Mutating a nanobody against a Bacteroidota ATP-binding protein

The target is an ATP-binding protein from Bacteroidota, or possibly one domain of it. The binding site centers on a helix that mixes acidic and hydrophobic side chains, with a neighboring loop and strand. All structures and outcomes here are computed predictions, and none comes from an experiment.

The target sequence is: MTRDQLDNLISQGEHTRLEFKRQLSAADRIARTLAAFANTSGGTILIGVADNGKIVGVSSEFREIEKIEKATDQLVEPALLVSYETITPDGRIVLIINVKESDEKPHYLVDEAGKRTIYIRAKDKSVPTSKLIITPDMATTELLRSPMARTLIQYLRKNDHITADKFAKLINISDYRAGKLLRQLAERGLLMLIDKPRPVRYSLKLTD

The starting binder, a 112-residue nanobody (VHH), is: EVQLVESGGGLVQAGGSLRLSCVASGITLGRSFTAWYRQPPGNERDWVATILRTYTKYADSVKGRFTVSRDNAKNTLYLQMNSLEPEDTATYYCWDRSKDIWGQGTLVTVSS

Backbone model:
């Protein structure tokens, strides 16, 4: 990256794909942003740049990179890989972190109690969401074309969840076959399985 | 047992090239910083280059001449040394930050 390219990024201000940090704080806060970029459309973090765009530099890119490596390996599941670059305008080190949009969405932030949270980018912020952004594969696309899936989606737009026996009644099939279809959609990432309390229920995974 | 083993040192004329290897066993490289250091005869150990994933950094004295790389499948750290000068004569060591361990070193001698 050249100085002109850095200045161009800074002139854009923070947005959905660009964040400035004077320095990294706790690893869990950085993990939120990295996961949010990976879950949304990717992005770049400039470390050593203040919120107002002033280049302040970092004291050690090594310490910043170690925080990011801890965040991407230990606090995000599946783990993330990011790329690093440095530039030293006027003797001030700016660390540039590039995060690609993930092919393995969703990435969860995992806290010390084992709680899993999905973060996404909303404007210039990383926010938690119950929504999941899914890129359907070919088999999933074929499942979504079926009349049974259309009926299920229409029902779940009006109702929070469904059981296998309710779905069986809606499409006139056995409880066993209805349960199998719901499980297949949950395994493909289109439904969320809710197994407590019983009976087992399914809801739509939300997308924006 | 965790070990780092350097190889590829030898005698080379000024302007020549060498590639050093550092093979790790008992530890997986690629998740922490690994580095090359060198100790010129009668002198202290000097930092040469560092790598973590795609991030690399070099001492000013070797920038543009040396390239550090890692092959994760072979669990091996490399140092490609080009345009060698007599001042590059030293024992070269690899180092792993996570375990704070050193290899035994490989001697590079650059003749004028």
């Amino acid at each position: 990256m050249t100085r002109d390219q850095l200045d161009n990024l800074i002139s854009q201000g923070e947005h959905t794909r660009l964040e400035f940090k004077r320095q990294l704080s706790a690893a869990d806060r950085i993990a939120r942003t990295l996961a949010a970029f990976a879950n949304t459309s990717g992005g770049t973090i400039l470390i050593g740049v203040a919120d107002n765009g002033k280049i302040v530099g970092v004291s050690s890119e090594f310490r910043e990179i170690e925080k990011i490596e801890k965040a991407t390996d230990q606090l995000v599941e599946p783990a993330l890989l990011v790329s690093y670059e440095t530039i030293t305008p006027d003797g001030r080190i700016v660390l540039i972190i590039n995060v690609k949009e993930s092919d393995e969405k969703p990435h969860y932030l995992v806290d010390e109690a084992g709680k899993r949270t999905i973060y996404i980018r909303a404007k210039d912020k990383s926010v938690p969401t119950s929504k999941l952004i899914i890129t359907p594969d070919m088999a999933t696309t074929e499942l979504l074309r079926s009349p049974m899936a259309r009926t299920l989606i229409q029902y779940l737009r009006k109702n929070d969840h469904i059981t296998a026996d309710k779905f069986a009644k809606l499409i006139n099939i056995s409880d066993y076959r209805a349960g199998k279809l719901l499980r297949q959609l949950a395994e493909r990432g289109l439904l969320m399985l809710i197994d407590k309390p019983r009976p087992v229920r399914y809801s739509l995974k939300l997308t924006d | 047992e965790v070990q780092l083993v350097e190889s590829g040192g030898g005698l080379v004329q000024a302007g020549g090239s060498l590639r050093l290897s550092c093979v790790a066993s008992g530890i997986t490289l690629g998740r922490s910083f690994t580095a090359w250091y060198r100790q010129p005869p009668g002198n202290e150990r000097d930092w040469v280059a560092t790598i973590l994933r795609t991030y690399t950094k070099y001492a000013d004295s070797v920038k543009g001449r040396f390239t550090v790389s890692r092959d994760n499948a072979k669990n091996t750290l490399y140092l490609q040394m080009n345009s060698l000068e007599p001042e590059d004569t030293a024992t070269y060591y690899c180092w792993d930050r996570s375990k704070d361990i050193w290899g035994q070193g490989t001697l590079v001698t650059v003749s004028s």

Numbering runs sequentially along each chain, not by an antibody scheme. On the target helix, F62 and I65 form a hydrophobic patch among the acidic E61, E66, E69 and D73. The binder meets it with its three binding loops, CDR1, CDR2 and CDR3. Each trial mutates the current lead, the best design so far, which at first is the starting binder.

Trial 1 combines T50S and R53T in CDR2, and relative to the current lead, predicted binding deteriorates. Binder T50 rests against target F62, while binder R53 lies on the target's E69 and L81 and forms a salt bridge with E69. The variant cannot be placed reliably on the target, so its contacts are unknown. The lost methyl group, the lost charge or both could be responsible.

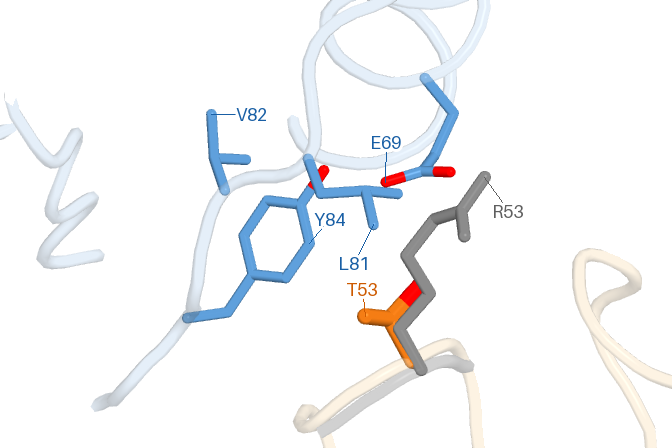
R53T is overlaid on the earlier pose near target E69 and L81, with the old side chain gray, the new one orange and target residues blue. The close-ups each come from a single predicted structure, whose polar contacts are dashed; the discussion ignores those that don't recur across predictions.

With R31L and F33I in trial 2, the binder is predicted to grip the target worse. In the lead's CDR1, R31 pairs with target D73, and F33 covers target F62, I65 and E66. Leucine cannot form a salt bridge and isoleucine offers less surface than a ring, but no trustworthy pose emerges, and neither mutation can be singled out.

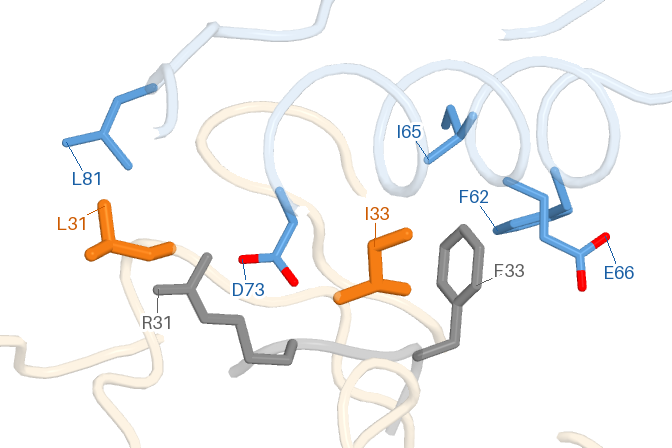
R31L and F33I are shown with target F62, I65, E66 and D73.

Y55L, in trial 3, seems to diminish predicted affinity. This CDR2 tyrosine hydrogen-bonds to target E61 and spans the target's helix and strand, touching F62, I65, Y84 and T86. The variant's placement is uncertain, but leucine has neither the hydroxyl nor the broad ring, so hydrophobicity alone is probably not enough here.

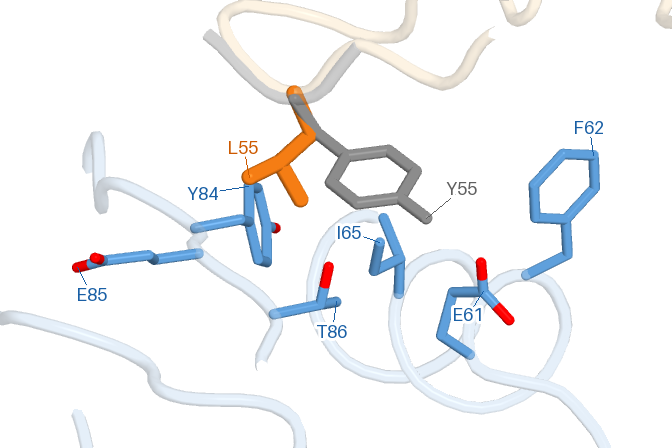
Y55L is overlaid on the earlier pose among target E61, F62, I65, Y84 and T86.

Trial 4 makes T50S alone, and modelled binding weakens relative to the current lead. Serine keeps threonine's hydroxyl but drops its methyl group. That methyl may supply the contact with target F62, although there is no dependable model of the variant complex to confirm it.

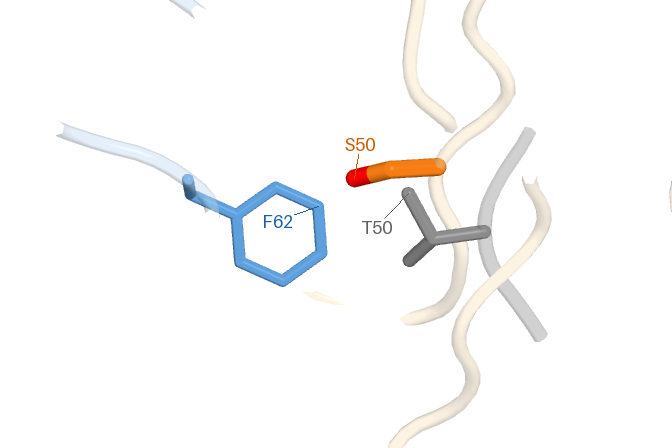
T50S is shown beside target F62.

With F33I alone in trial 5, the binder is expected to hold the target less well. The new side chain cannot be located with confidence. In this background, a branched isoleucine apparently fails to replace the flat ring that lies over target F62, I65 and E66.

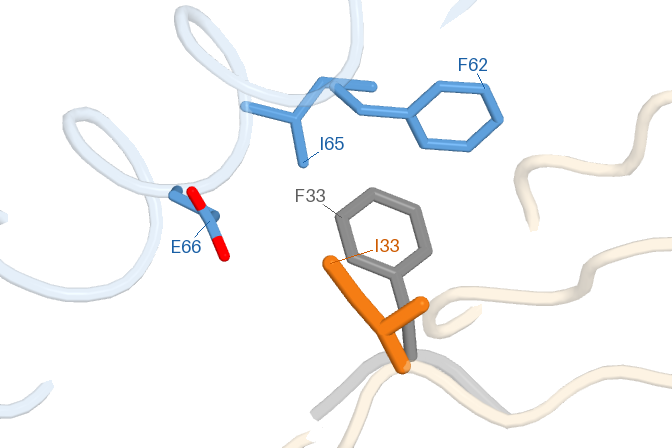
F33I is shown with target F62, I65 and E66.

R53T alone, in trial 6, appears to lower computed affinity. No clear binding mode emerges, but threonine cannot keep the salt bridge to target E69 and is probably too short to reach target L81. Each half of trial 1 is thus unfavorable by itself.

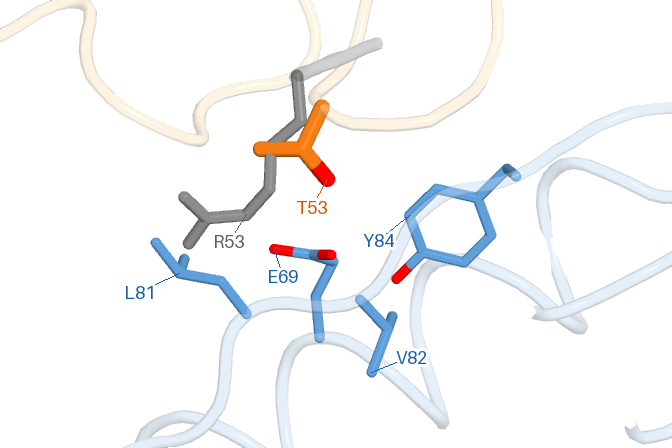
R53T is overlaid on the earlier pose near target E69, L81, V82 and Y84.

Trial 7 pairs R31L with L52I, and predicted binding deteriorates, leaving the starting binder as the current lead. Its L52, in CDR2, sits against target I65 and E69. The variant reshapes that side chain and also removes the charge facing target D73. Its pose is unresolved, and the two effects cannot be separated.

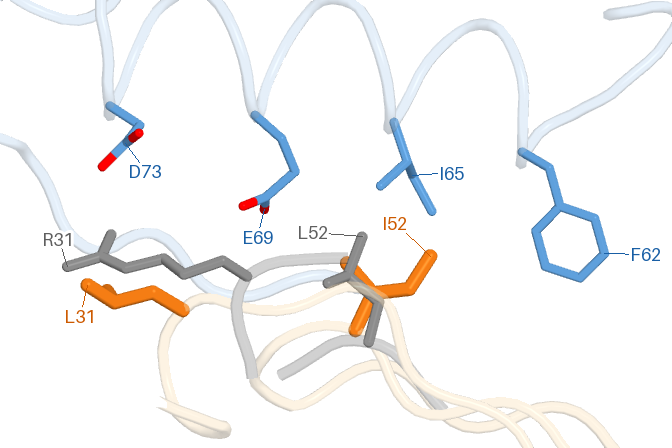
R31L and L52I are shown with target F62, I65, E69 and D73.

With F33I and R97S in trial 8, the binder is predicted to grip the target far better. Before, R97 in CDR3 forms a salt bridge with target E66, whereas the small S97 only grazes target R63 and E66. Binder I33 keeps the old ring's contacts with target F62 and E66 but trades I65 for R63. CDR2 adjusts too: L52 gains contact with target F62 and E66, R53 exchanges its salt bridge to target E69 for a backbone hydrogen bond, and Y55 leaves target T86.

Since F33I alone is unfavorable, the gain depends on R97S, though that mutation has not been tested by itself. Perhaps shrinking both side chains lets the binder settle differently on the helix, or removing the arginine relieves repulsion from target R63. Both mutations are carried forward in the new lead.

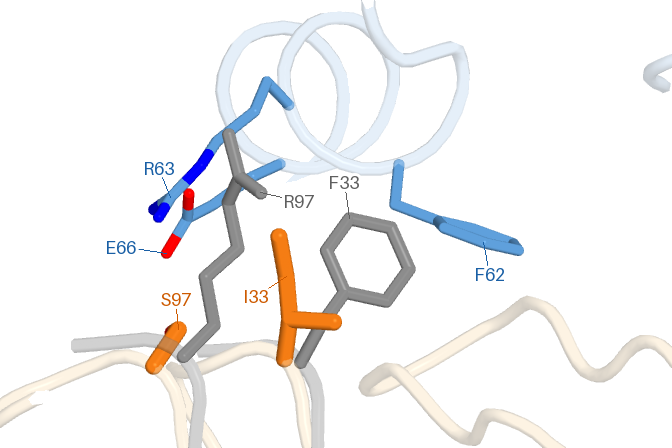
F33I and R97S are shown near target F62, R63 and E66, with the old binder overlaid on the new pose.

L52G with Y55F, in trial 9, seems to diminish predicted affinity sharply. Binder L52 now lies along target F62, I65, E66 and E69, and glycine removes that side chain while loosening the loop. Phenylalanine lacks the hydroxyl that binder Y55 offers to target E61. Either loss could matter, and the variant finds no convincing pose.

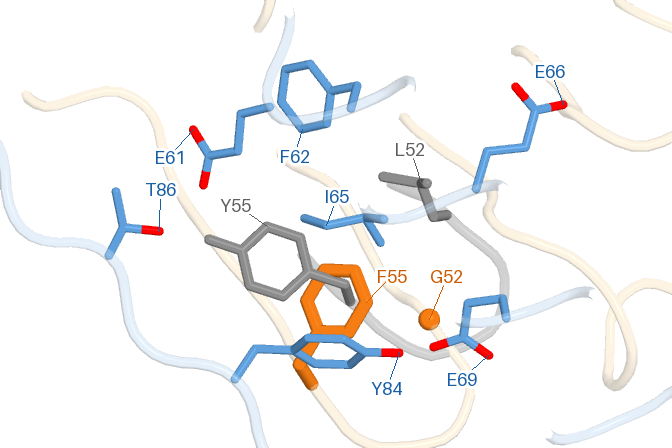
L52G and Y55F are shown with target E61, F62, I65, E66 and E69.

Trial 10 combines R31N and Y55W, and computed binding falls far below that of the current lead. Binder R31 only brushes target E66 and Q74 in this lead, so its contacts explain little. Tryptophan may be too bulky for the space by target F62, I65 and Y84, and it lacks tyrosine's hydroxyl. With paired mutations and no reliable structure, the cause stays open.

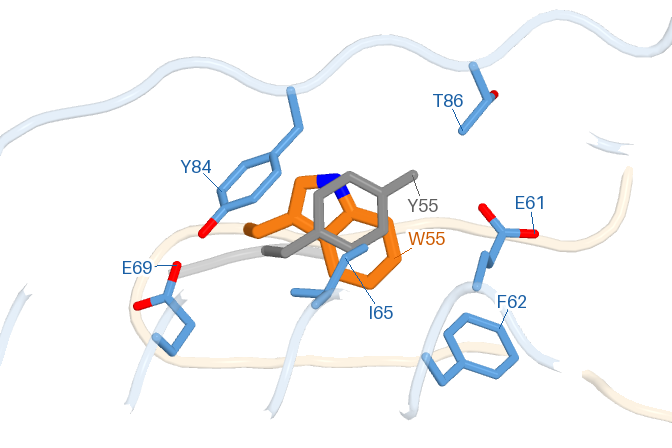
Y55W is shown among target E61, F62, I65 and Y84.

With T50N in trial 11, the modelled grip on the target is far worse. Asparagine brings a polar amide to a position facing the ring of target F62. The variant's contacts are unknown, but like serine it lacks threonine's methyl, which again suggests that a small nonpolar contact matters.

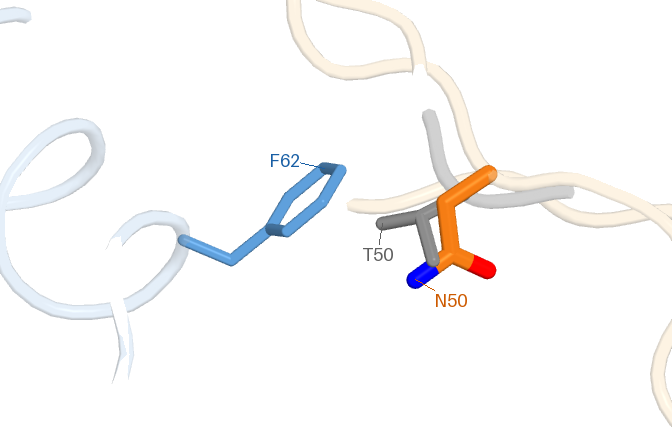
T50N is shown beside target F62.

I33P with T50I, in trial 12, appears to reduce predicted affinity greatly. Both binder positions touch target F62 in the lead. Proline removes a backbone NH and may distort CDR1, while isoleucine at 50 adds bulk and loses a hydroxyl. The complex is too uncertain to show whether either explanation applies.

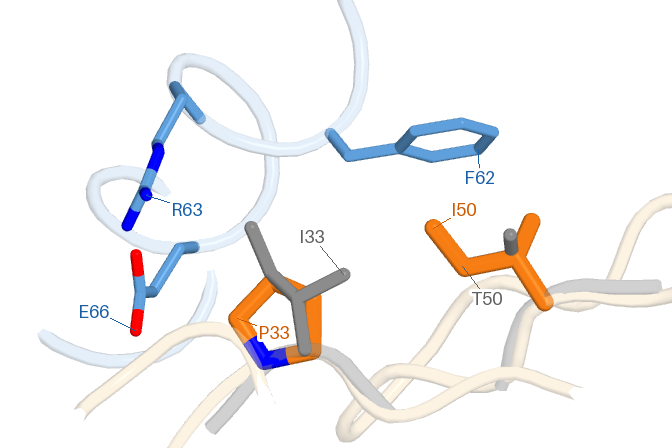
I33P and T50I are overlaid on the earlier pose near target F62, R63 and E66.

Trial 13 makes L52W, and relative to the current lead, predicted binding deteriorates severely. The binder's leucine already fits against the target helix from F62 to E69. A much larger indole plausibly pushes the surfaces apart, though the variant yields no firm pose to inspect.

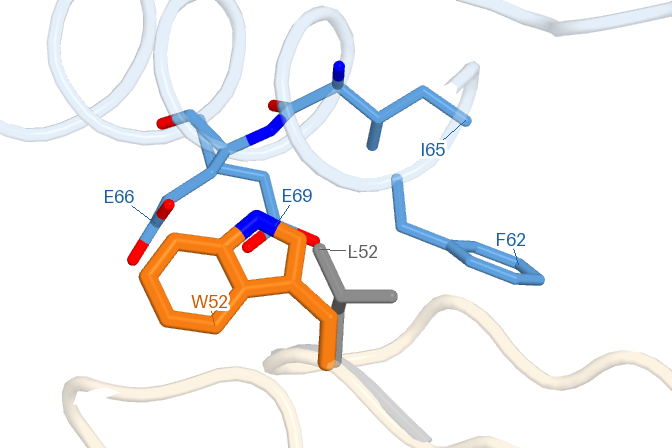
L52W is overlaid on the earlier pose against target F62, I65, E66 and E69.

With R53G in trial 14, the binder is expected to grip the target worse. In the lead, R53 touches target D73 and makes a backbone hydrogen bond to target E69, while G53 only skims E69. Binder L52 and T54 also lose interactions with E69, and binder I33 parts from target R63. New hydrogen bonds, from binder T54 to the backbone of target V82 and from binder Y55 to target T86, apparently do not make up for the lost contact with the helix.

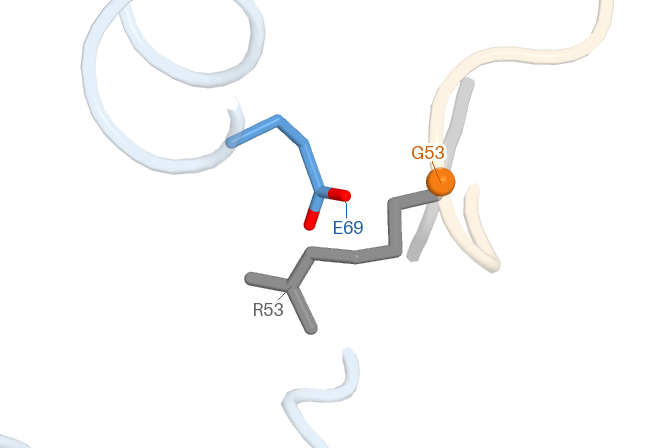
R53G is shown near target E69, with the old binder overlaid on the new pose.

S97N, in trial 15, seems to diminish computed affinity by a wide margin. The light contact of binder S97 with target R63 and E66 does not explain so large an effect, and the variant cannot be positioned reliably. Limited room is one possibility, since serine also outperforms arginine here when the binder carries I33.

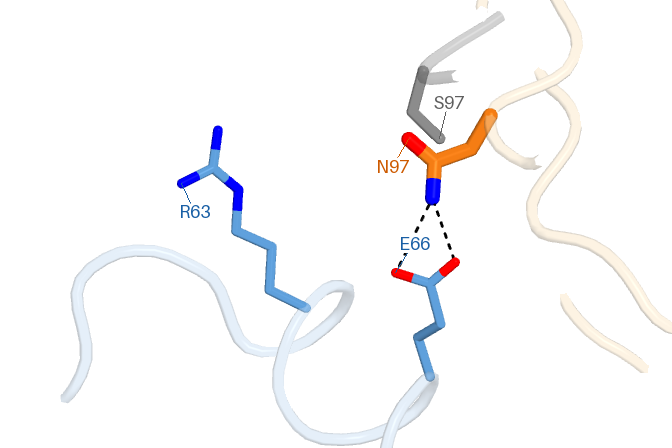
S97N is shown with target R63 and E66.

Trial 16 makes L52I, and relative to the current lead, predicted binding improves. Binder I52 stays on target F62, I65 and E66 but no longer leans on E69. Binder R31 now engages that glutamate through a salt bridge and a hydrogen bond to its backbone. Meanwhile, binder R53 and T54 lose their backbone hydrogen bonds to E69, and R53 leaves target D73.

Moving the side chain's branch point may preserve the hydrophobic fit while opening target E69 to binder R31. That reading fits trial 7, where L52I comes without R31, although that design also differs at positions 33 and 97. L52I is carried forward.

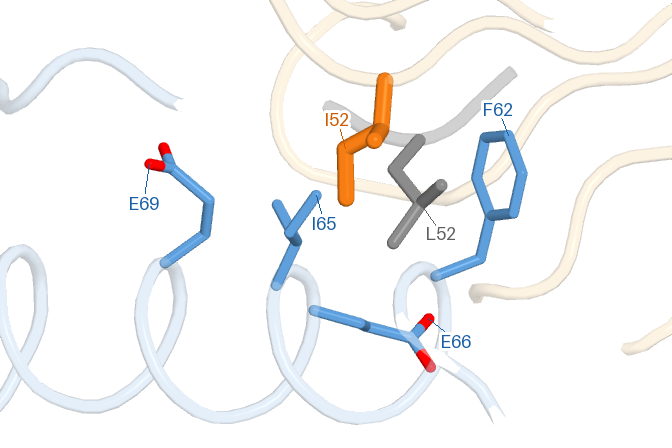
L52I is shown against target F62, I65, E66 and E69.

The best design overall carries F33I, L52I and R97S. It is predicted to bind far better than the starting binder, with moderate confidence in the modelled interface.

Its sequence is: EVQLVESGGGLVQAGGSLRLSCVASGITLGRSITAWYRQPPGNERDWVATIIRTYTKYADSVKGRFTVSRDNAKNTLYLQMNSLEPEDTATYYCWDSSKDIWGQGTLVTVSS

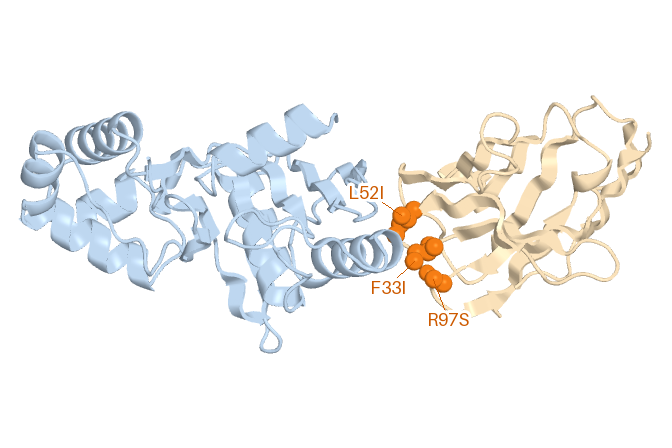
The final complex is shown with the target pale blue, the binder pale orange and the side chains from F33I, L52I and R97S as orange spheres.

Against this target, the predictions favor a closely fitted hydrophobic center over target F62 and I65. On the binder, that means threonine at 50, isoleucine at 52 and tyrosine at 55, which also hydrogen-bonds to target E61 and T86. Isoleucine at 33 is favored in the company of a small serine at 97, which in the final model hydrogen-bonds to target E66.

Around that center, they favor long, positive side chains facing the target's acids: binder R31 with target E69 and D73, binder R53 with target E69, and binder K57, never varied, with target E61. They disfavor stripping the arginine from 53, putting leucine at 55 or tryptophan at 52, replacing T50 with serine or asparagine, and enlarging S97. Losing R31 also looks unfavorable, though that evidence comes only from paired mutations.